# Reading a Nanobody Interface Through Single and Paired Mutations

The target is a phosphopantetheine-binding protein from *Kribbella flavida*.

Target sequence: MEHLQQTWPDAFEETVRSLLPAYPAQQPLPPDASFRSVGLDSLGIMTLVMRLQQRFAVRFPPAVVAIANFETPAAAWRTVSAALDDNS

Starting nanobody sequence: DVQLQESGGGSVQAGGSLTLSCTASGLVSNIILMGWYRQAPGKERELIATINIKGTTSYKDSVQGRFIITRDNTGDNTKSTVTLQMNRLKPEDTAVYYCNTLDKRTLRETWGQGTRVTVSS

In silico complex, binder last:
């Protein structure tokens, strides 16, 4: 590998892990695994949405706030990233 | 990659105002998020305010309505300056304030060295 590029920023990772205190700190967050499989339920996902909006200064429209858009770490990061691009 | 220059701290009486400034040297289009954190002695660092490249802001509840974050980019796209206007300061706002940036290309955050703010009662 020519460089070590992260899939998402540390800011995103820290936000997700703040809601997963029992998930091992040394185990990578699997990008395509359901948040439920790593210990985050539906209420936790709604808390994640709120914290991502605060951390990244984005506001998700109601149509974007759907469990499918935040089902996995990769989906959630894509949703945040799109909001940063679409707010112009 | 990104270089940060912070300024504007100091001492002020409660009820007073201070303005913090942070200039990031780097390609403006890559600096997608800038913000301010603070850390009081013996406490964890906390996020105070953020502003993204499109001007959307977010504030911690305890500073909402008192602090104003703004961002200005140079016309030659080589610098971004974020400013934190702090009004109606309280002794509880005493802390070291850190500027933070997020680079879109590298996904790396850059941190300032810290700027001390002291609010006396």
């Amino acid at each position: 590998m020519e460089h070590l590029q992260q899939t998402w920023p540390d800011a995103f990772e820290e936000t997700v892990r703040s809601l997963l205190p029992a998930y091992p700190a040394q185990q990578p967050l699997p990008p395509d695994a359901s948040f439920r499989s790593v210990g985050l339920d539906s209420l936790g996902i709604m808390t994640l949405v709120m914290r991502l909006q605060q951390r990244f200064a984005v506001r998700f429209p109601p149509a974007v706030v759907a469990i499918a858009n935040f089902e996995t770490p990769a989906a959630a990061w894509r949703t945040v990233s799109a909001a940063l691009d679409d707010n112009s | 990659d990104v270089q940060l220059q912070e300024s504007g701290g100091g001492s002020v009486q409660a009820g007073g105002s201070l303005t913090l400034s942070c200039t990031a040297s780097g390609l403006v289009s890559n600096i997608i998020l800038m913000g301010w954190y603070r850390q009081a002695p013996g406490k964890e660092r906390e996020l105070i305010a953020t502003i993204n490249i499109k001007g959307t802001t977010s504030y911690k509840d305890s500073v909402q309505g008192r602090f104003i974050i703004t961002r200005d980019n140079t016309g030659d796209n080589t610098k971004s300056t974020v400013t934190l206007q702090m009004n109606r300061l309280k002794p509880e706002d005493t802390a070291v304030y850190y500027c933070n940036t997020l680079d879109k290309r590298t996904l790396r955050e850059t941190w300032g060295q810290g700027t001390r703010v002291t609010v006396s009662s």

Every structure and outcome below is a structure prediction model's opinion of the interface, not a laboratory measurement. Residues are numbered sequentially along each chain shown.

## Trial 1: L33E

The first mutation replaced Leu33, in the nanobody's CDR1, with glutamate. In the parent, this leucine packed against Arg55 and Phe56 of the target.

Predicted binding was much weaker, and the model could no longer place the nanobody with confidence, so no new contacts can be read. A likely reason is that a charged side chain is a poor substitute for a greasy one beside Phe56, even with Arg55 nearby. The parent was unchanged.

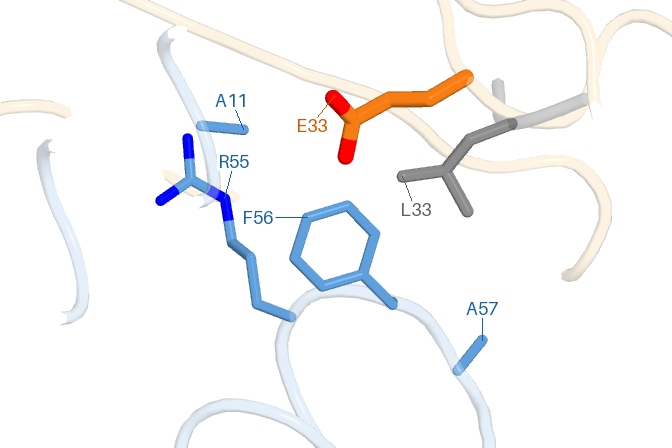
L33E in CDR1, with the old side chain in gray, the new one in orange, and target residues Ala11, Arg55, Phe56 and Ala57 in blue. Each close-up shows one of several predicted models, with close polar atoms joined by dashes; the description keeps to bonds found in a majority of the models.

## Trial 2: N52S and L102V

Two mutations were made together. Asn52, in CDR2, packed on the target's Ala57, and its side chain hydrogen-bonded to that residue's backbone. Leu102, in CDR3, packed on Pro9 and Phe56. N52S shortened the first side chain; L102V trimmed the second.

The pair was predicted to bind far more weakly than the parent, with no trustworthy placement. Serine is polar but shorter than asparagine, so it may not have reached the same partner. Because both positions changed at once, this trial cannot assign the blame. Neither mutation was kept.

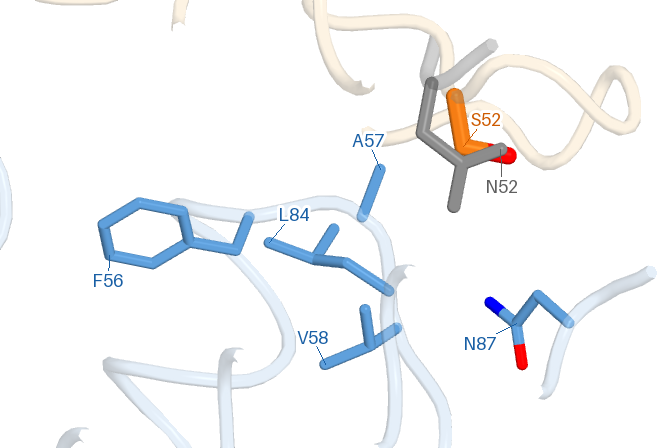
N52S in CDR2, shown with target residues Phe56, Ala57, Val58, Leu84 and Asn87.

## Trial 3: N52I and T57V

Asn52 was changed again, this time to isoleucine, alongside T57V. Thr57, also in CDR2, made only slight contact with the target's Ala57 and Arg59, whereas Asn52 still had its packing and hydrogen bond at Ala57.

Much weaker binding was predicted, and again the model found no placement it could trust. Isoleucine has no polar group with which to replace asparagine's hydrogen bond, which may explain part of the loss, but the contribution of T57V cannot be separated. The parent stayed as it was.

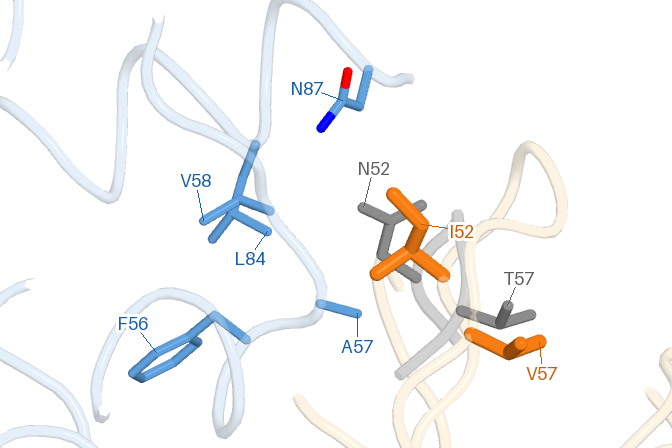
N52I and T57V in CDR2, shown with target residues Phe56, Ala57, Val58, Leu84 and Asn87.

## Trial 4: T56E and K104R

This trial paired a CDR2 mutation with one in CDR3. Thr56 lightly touched the target's Ala57 and Arg59, and Lys104 lay close to Asp85 without a firm contact. T56E introduced a negative charge, while K104R exchanged one positive side chain for another.

Predicted binding was stronger, and both mutations passed into the new parent. Arg104 now formed a salt bridge with Asp85, a natural pairing of opposite charges. Glu56 made only light contact with Ala57 and Val58. Elsewhere, the side chain of Asn52 gained a hydrogen bond to the backbone of Phe56, while Lys54 lost one to the backbone of Asp85. The salt bridge is a plausible source of the gain, but the two mutations were never tested apart.

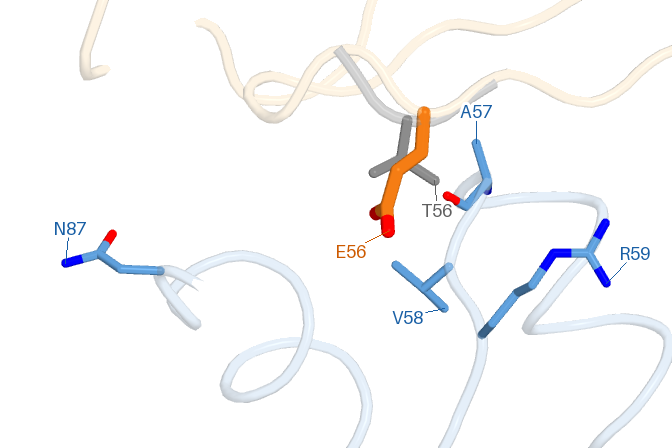
T56E in CDR2, shown with target residues Ala57, Val58, Arg59 and Asn87.

## Trial 5: L33Q

Position 33 was revisited with glutamine, which is polar but uncharged. In the new parent, Leu33 packed on the target's Phe56.

The model predicted weaker binding, and the parent was retained. Gln33 still packed on Phe56 and even added hydrogen bonds, to the side chain of Arg55 and to the backbone of Arg55 and Phe56. Meanwhile, Asn52 lost its hydrogen bond to the backbone of Phe56. Perhaps the cost of placing a polar group against an aromatic residue outweighed the added bonds.

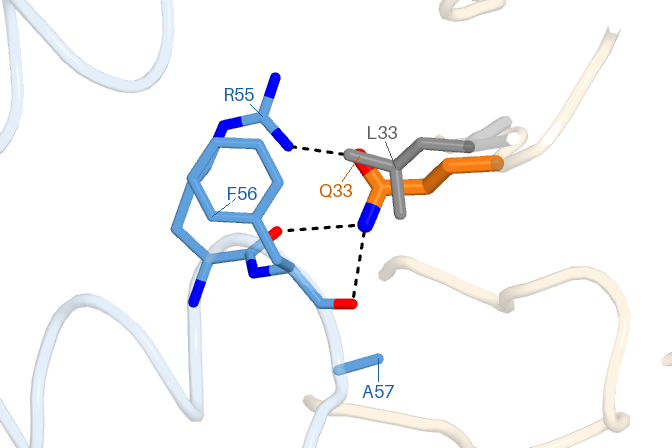
L33Q in CDR1, shown with target residues Arg55, Phe56 and Ala57.

## Trial 6: L107I

Leu107, in CDR3, packed on Trp8 and Pro9 in a loop of the target. The mutation to isoleucine kept the side chain greasy and equal in size but changed its branching.

Weaker binding was predicted, so leucine remained. Ile107 still packed on Trp8 but no longer on Pro9, and that lost contact is the likeliest explanation.

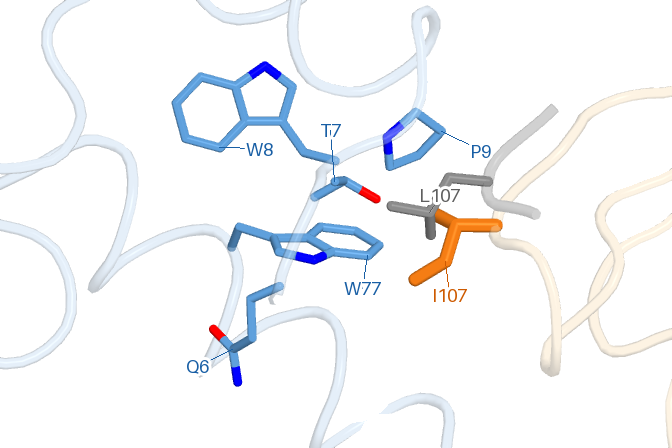
L107I in CDR3, shown with target residues Gln6, Thr7, Trp8, Pro9 and Trp77.

## Trial 7: I53M

Ile53, in CDR2, made slight contact with the target's Leu84. Methionine, the replacement, is also nonpolar but longer and more flexible.

This too was predicted to bind more weakly than the parent, which was left unchanged. Met53 held no steady contact with the target. Neighboring Asn52 lost both its packing on Leu84 and its hydrogen bond to the backbone of Phe56. A floppier side chain may have disturbed this part of CDR2.

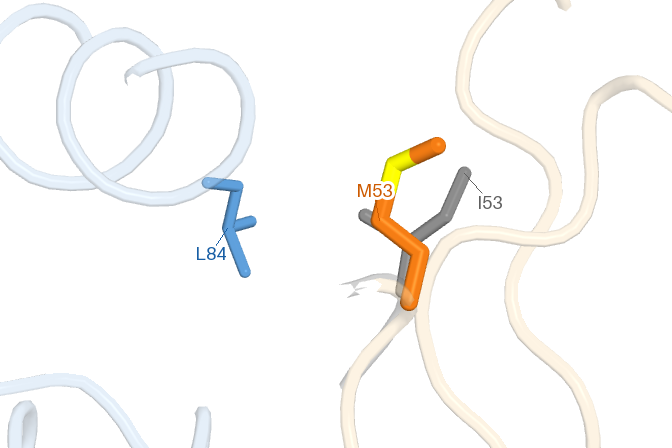
I53M in CDR2, shown with target residue Leu84.

## Trial 8: L102V

L102V was now tried alone, in the parent carrying T56E and K104R. Leu102 packed on the target's Pro9 and Phe56.

Predicted binding was stronger, and L102V joined the parent. Val102 packed on Pro9 and Ala11 instead. Leu107 gained a backbone-to-backbone hydrogen bond with Asp10, and Thr50 began packing on Ala57. Glu109 lost a hydrogen bond to the backbone of Ala11 but also moved out of the reach of Asp10, whose like charge would repel it. The smaller valine may have let CDR3 settle more favorably.

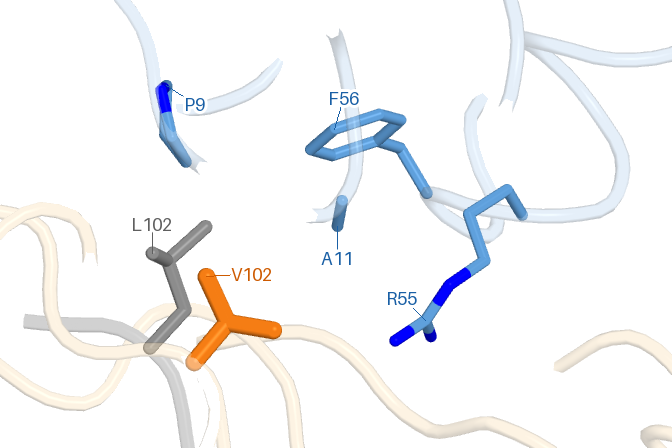
L102V in CDR3, shown with target residues Pro9, Ala11, Arg55 and Phe56.

## Trial 9: N52Y

Asn52 was next replaced, on its own, by tyrosine. In this parent its side chain hydrogen-bonded to the backbone of Phe56 and Ala57 and packed on Ala57 and Leu84.

Predicted binding fell sharply, with no confident placement, and asparagine was kept. Tyrosine is polar but far bulkier, so it probably did not fit the space that asparagine occupied.

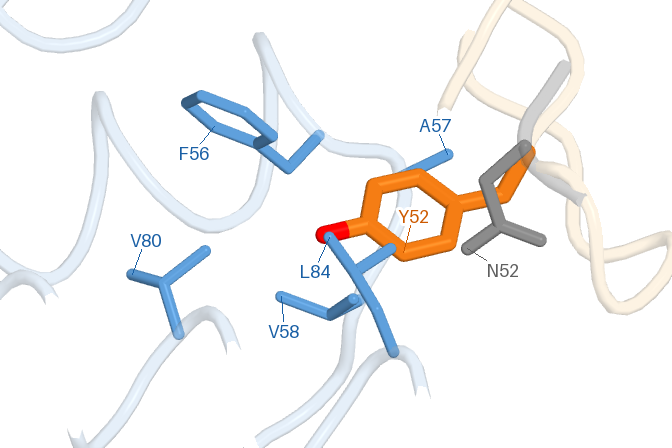
N52Y in CDR2, with the variant laid onto the earlier design's pose beside target residues Phe56, Ala57, Val58, Val80 and Leu84.

## Trial 10: I32A and S58E

Ile32, in CDR1, lightly touched the target's Pro9, Phe56, Trp77 and Leu84. Ser58, in CDR2, packed on Gln54 and Ala57. I32A cut back the first side chain, and S58E gave the second a negative charge.

Much weaker binding was predicted, and the nanobody sat differently on the target. Ala32 kept only a faint contact with Leu84, while Glu58 packed on Arg55 and formed a salt bridge with it. Since Glu109 already paired with Arg55 in the parent, a second acid may have competed for it, although the loss of bulk at position 32 could matter equally. Both mutations were dropped.

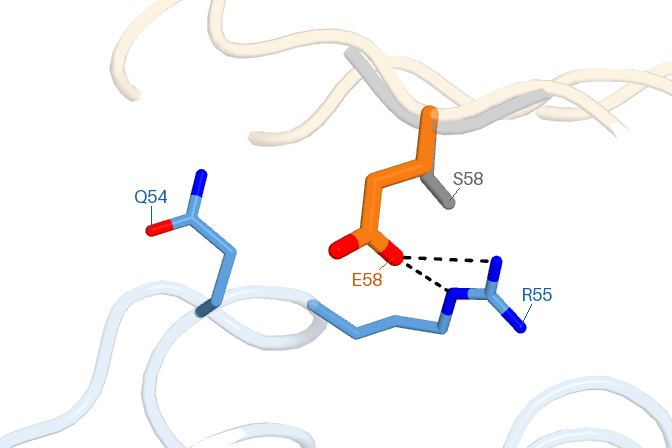
S58E in CDR2, with the old binder laid onto the new pose beside target residues Gln54 and Arg55.

## Trial 11: S58H

Ser58 was then changed alone, to histidine. The serine packed on the target's Gln54 and Ala57.

Predicted binding was essentially unchanged, and the parent kept its serine. His58 packed on the same two residues, which fits the flat result.

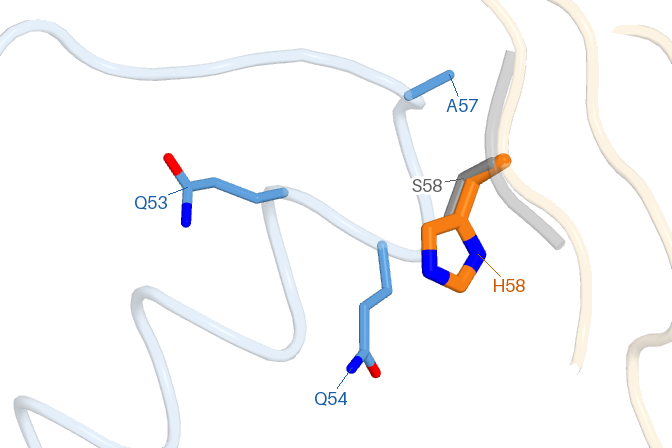
S58H in CDR2, shown with target residues Gln53, Gln54 and Ala57.

## Trial 12: L33V

Valine was tested at position 33, where Leu33 packed on the target's Arg55 and Phe56. The mutation kept the side chain nonpolar but made it smaller.

The model predicted stronger binding, and L33V entered the parent. Val33 packed on Phe56 alone. Nearby, the side chain of Thr50 gained a hydrogen bond to the backbone of Gln54 while giving up its packing on Ala57. A compact greasy side chain seems to suit Phe56 while leaving its neighbors room to adjust.

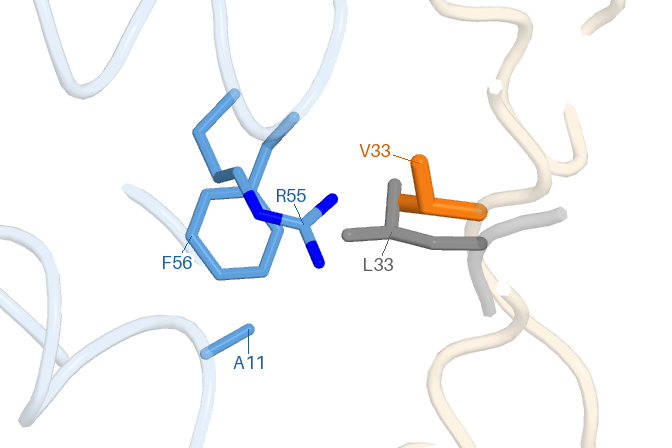
L33V in CDR1, shown with target residues Ala11, Arg55 and Phe56.

## Trial 13: E109F

Glu109, in CDR3, formed a salt bridge with the target's Arg55 and packed on Ala11, despite lying near the like charge of Glu14. Phenylalanine replaced this acid with a large aromatic ring.

Predicted binding was much weaker, and no confident placement remained. Phenylalanine cannot form a salt bridge, so losing the partner of Arg55 is the probable cause. Glu109 stayed.

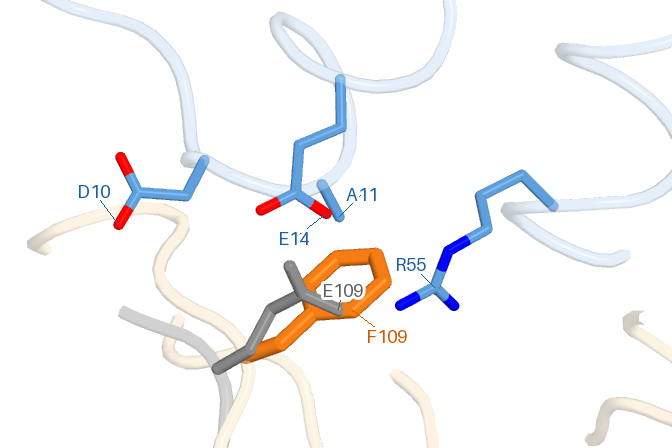
E109F in CDR3, with the variant laid onto the earlier design's pose beside target residues Asp10, Ala11, Glu14 and Arg55.

## Trial 14: S58A

Position 58 was tested with alanine, which removes serine's hydroxyl group. Ser58 still packed on the target's Gln54 and Ala57.

No real change in predicted binding followed, and the parent was not replaced. Ala58 packed on the same pair, and the backbone of neighboring Tyr59 gained a hydrogen bond to Gln54. The hydroxyl group appears dispensable here.

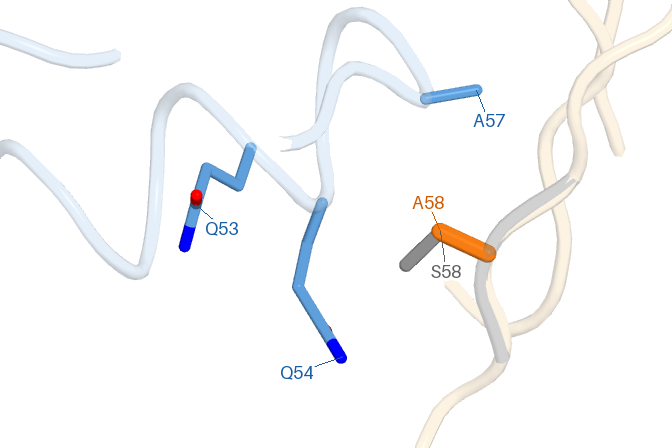
S58A in CDR2, shown with target residues Gln53, Gln54 and Ala57.

## Trial 15: I51R and N52D

Ile51, in CDR2, barely met the target's Ala57. Its neighbor Asn52 hydrogen-bonded through its side chain to the backbone of Phe56 and Ala57, and packed on Ala57 and Leu84. I51R and N52D introduced a positive and a negative charge side by side.

The pair was predicted to bind much more weakly, in a different pose. Arg51 had no steady target contact, and Asp52 packed on Ile67 instead. Two new charges in a largely nonpolar patch may have been unfavorable, but their effects cannot be separated. The parent stood.

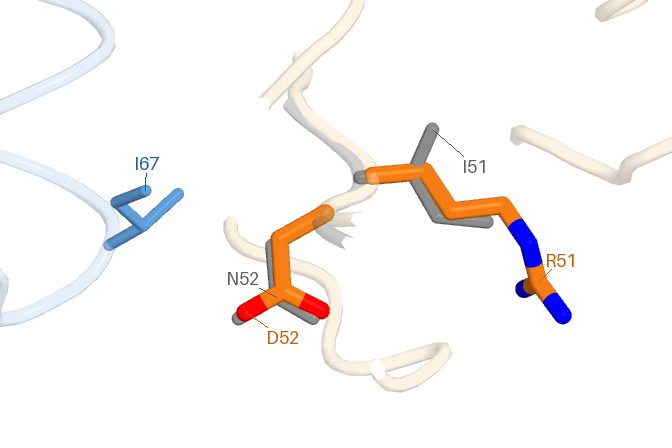
I51R and N52D in CDR2, with the old binder laid onto the new pose beside target residue Ile67.

## Trial 16: L107T

Leu107 now packed on Gln6, Thr7, Trp8 and Pro9 of the target and shared a backbone-to-backbone hydrogen bond with Asp10. Threonine is smaller and partly polar.

Predicted binding held level, and leucine was retained. Thr107 lost the contacts with Gln6 and Thr7 but kept Trp8, Pro9 and the backbone bond, which may be what matters most here.

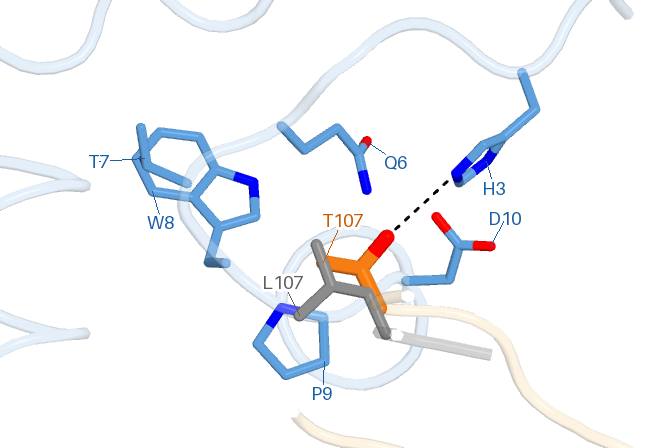
L107T in CDR3, shown with target residues His3, Gln6, Thr7, Trp8, Pro9 and Asp10.

## Trial 17: T57A

Thr57 lightly touched the target's Ala57. Alanine shortened the side chain and removed its hydroxyl group.

The model saw practically no difference in binding, so threonine remained. Ala57 of the nanobody made the same light contact, leaving little reason for a change.

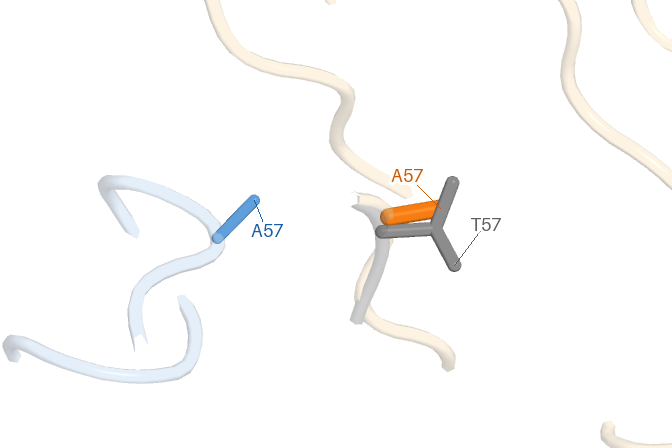
T57A in CDR2, shown with target residue Ala57.

## The final design

The best design carries T56E, K104R, L102V and L33V. Its predicted binding is much stronger than that of the starting nanobody.

Final nanobody sequence: DVQLQESGGGSVQAGGSLTLSCTASGLVSNIIVMGWYRQAPGKERELIATINIKGETSYKDSVQGRFIITRDNTGDNTKSTVTLQMNRLKPEDTAVYYCNTVDRRTLRETWGQGTRVTVSS

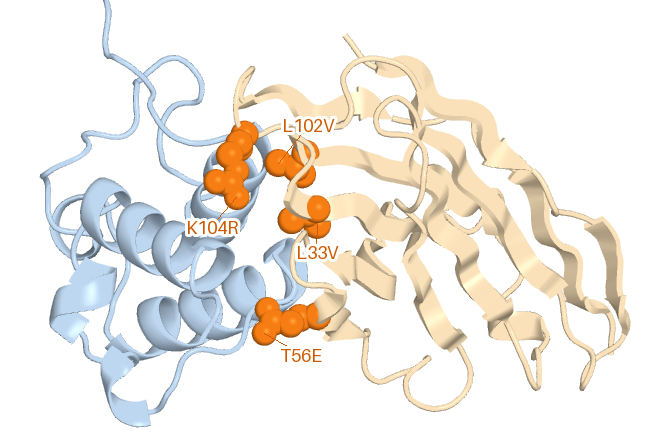
The whole final complex, with the target in pale blue, the binder in pale orange, and the side chains that differ from the start as orange spheres.

## What this target wants from a binder

The predictions favor a small nonpolar side chain at position 33, against Phe56: valine surpassed leucine, while glutamine and glutamate did worse. They favor asparagine at position 52, where it reaches the backbone of Phe56 and Ala57. Tyrosine failed there alone; serine, isoleucine and aspartate failed only in pairs, so the case against them is less certain.

In CDR3, an acid at position 109 appears important for pairing with Arg55, and valine at 102 suits Pro9 and Ala11. Position 107 should keep its contact with Trp8 and Pro9, which leucine and threonine did and isoleucine did not. Arginine at 104 can pair with Asp85, though its benefit was never separated from that of T56E.

Isoleucine is preferred to methionine at position 53. Positions 57 and 58 look forgiving of small changes, and 58 even accepted histidine. What to avoid is charge or excess bulk in the snug central contacts, and, more tentatively, a second acid near Arg55.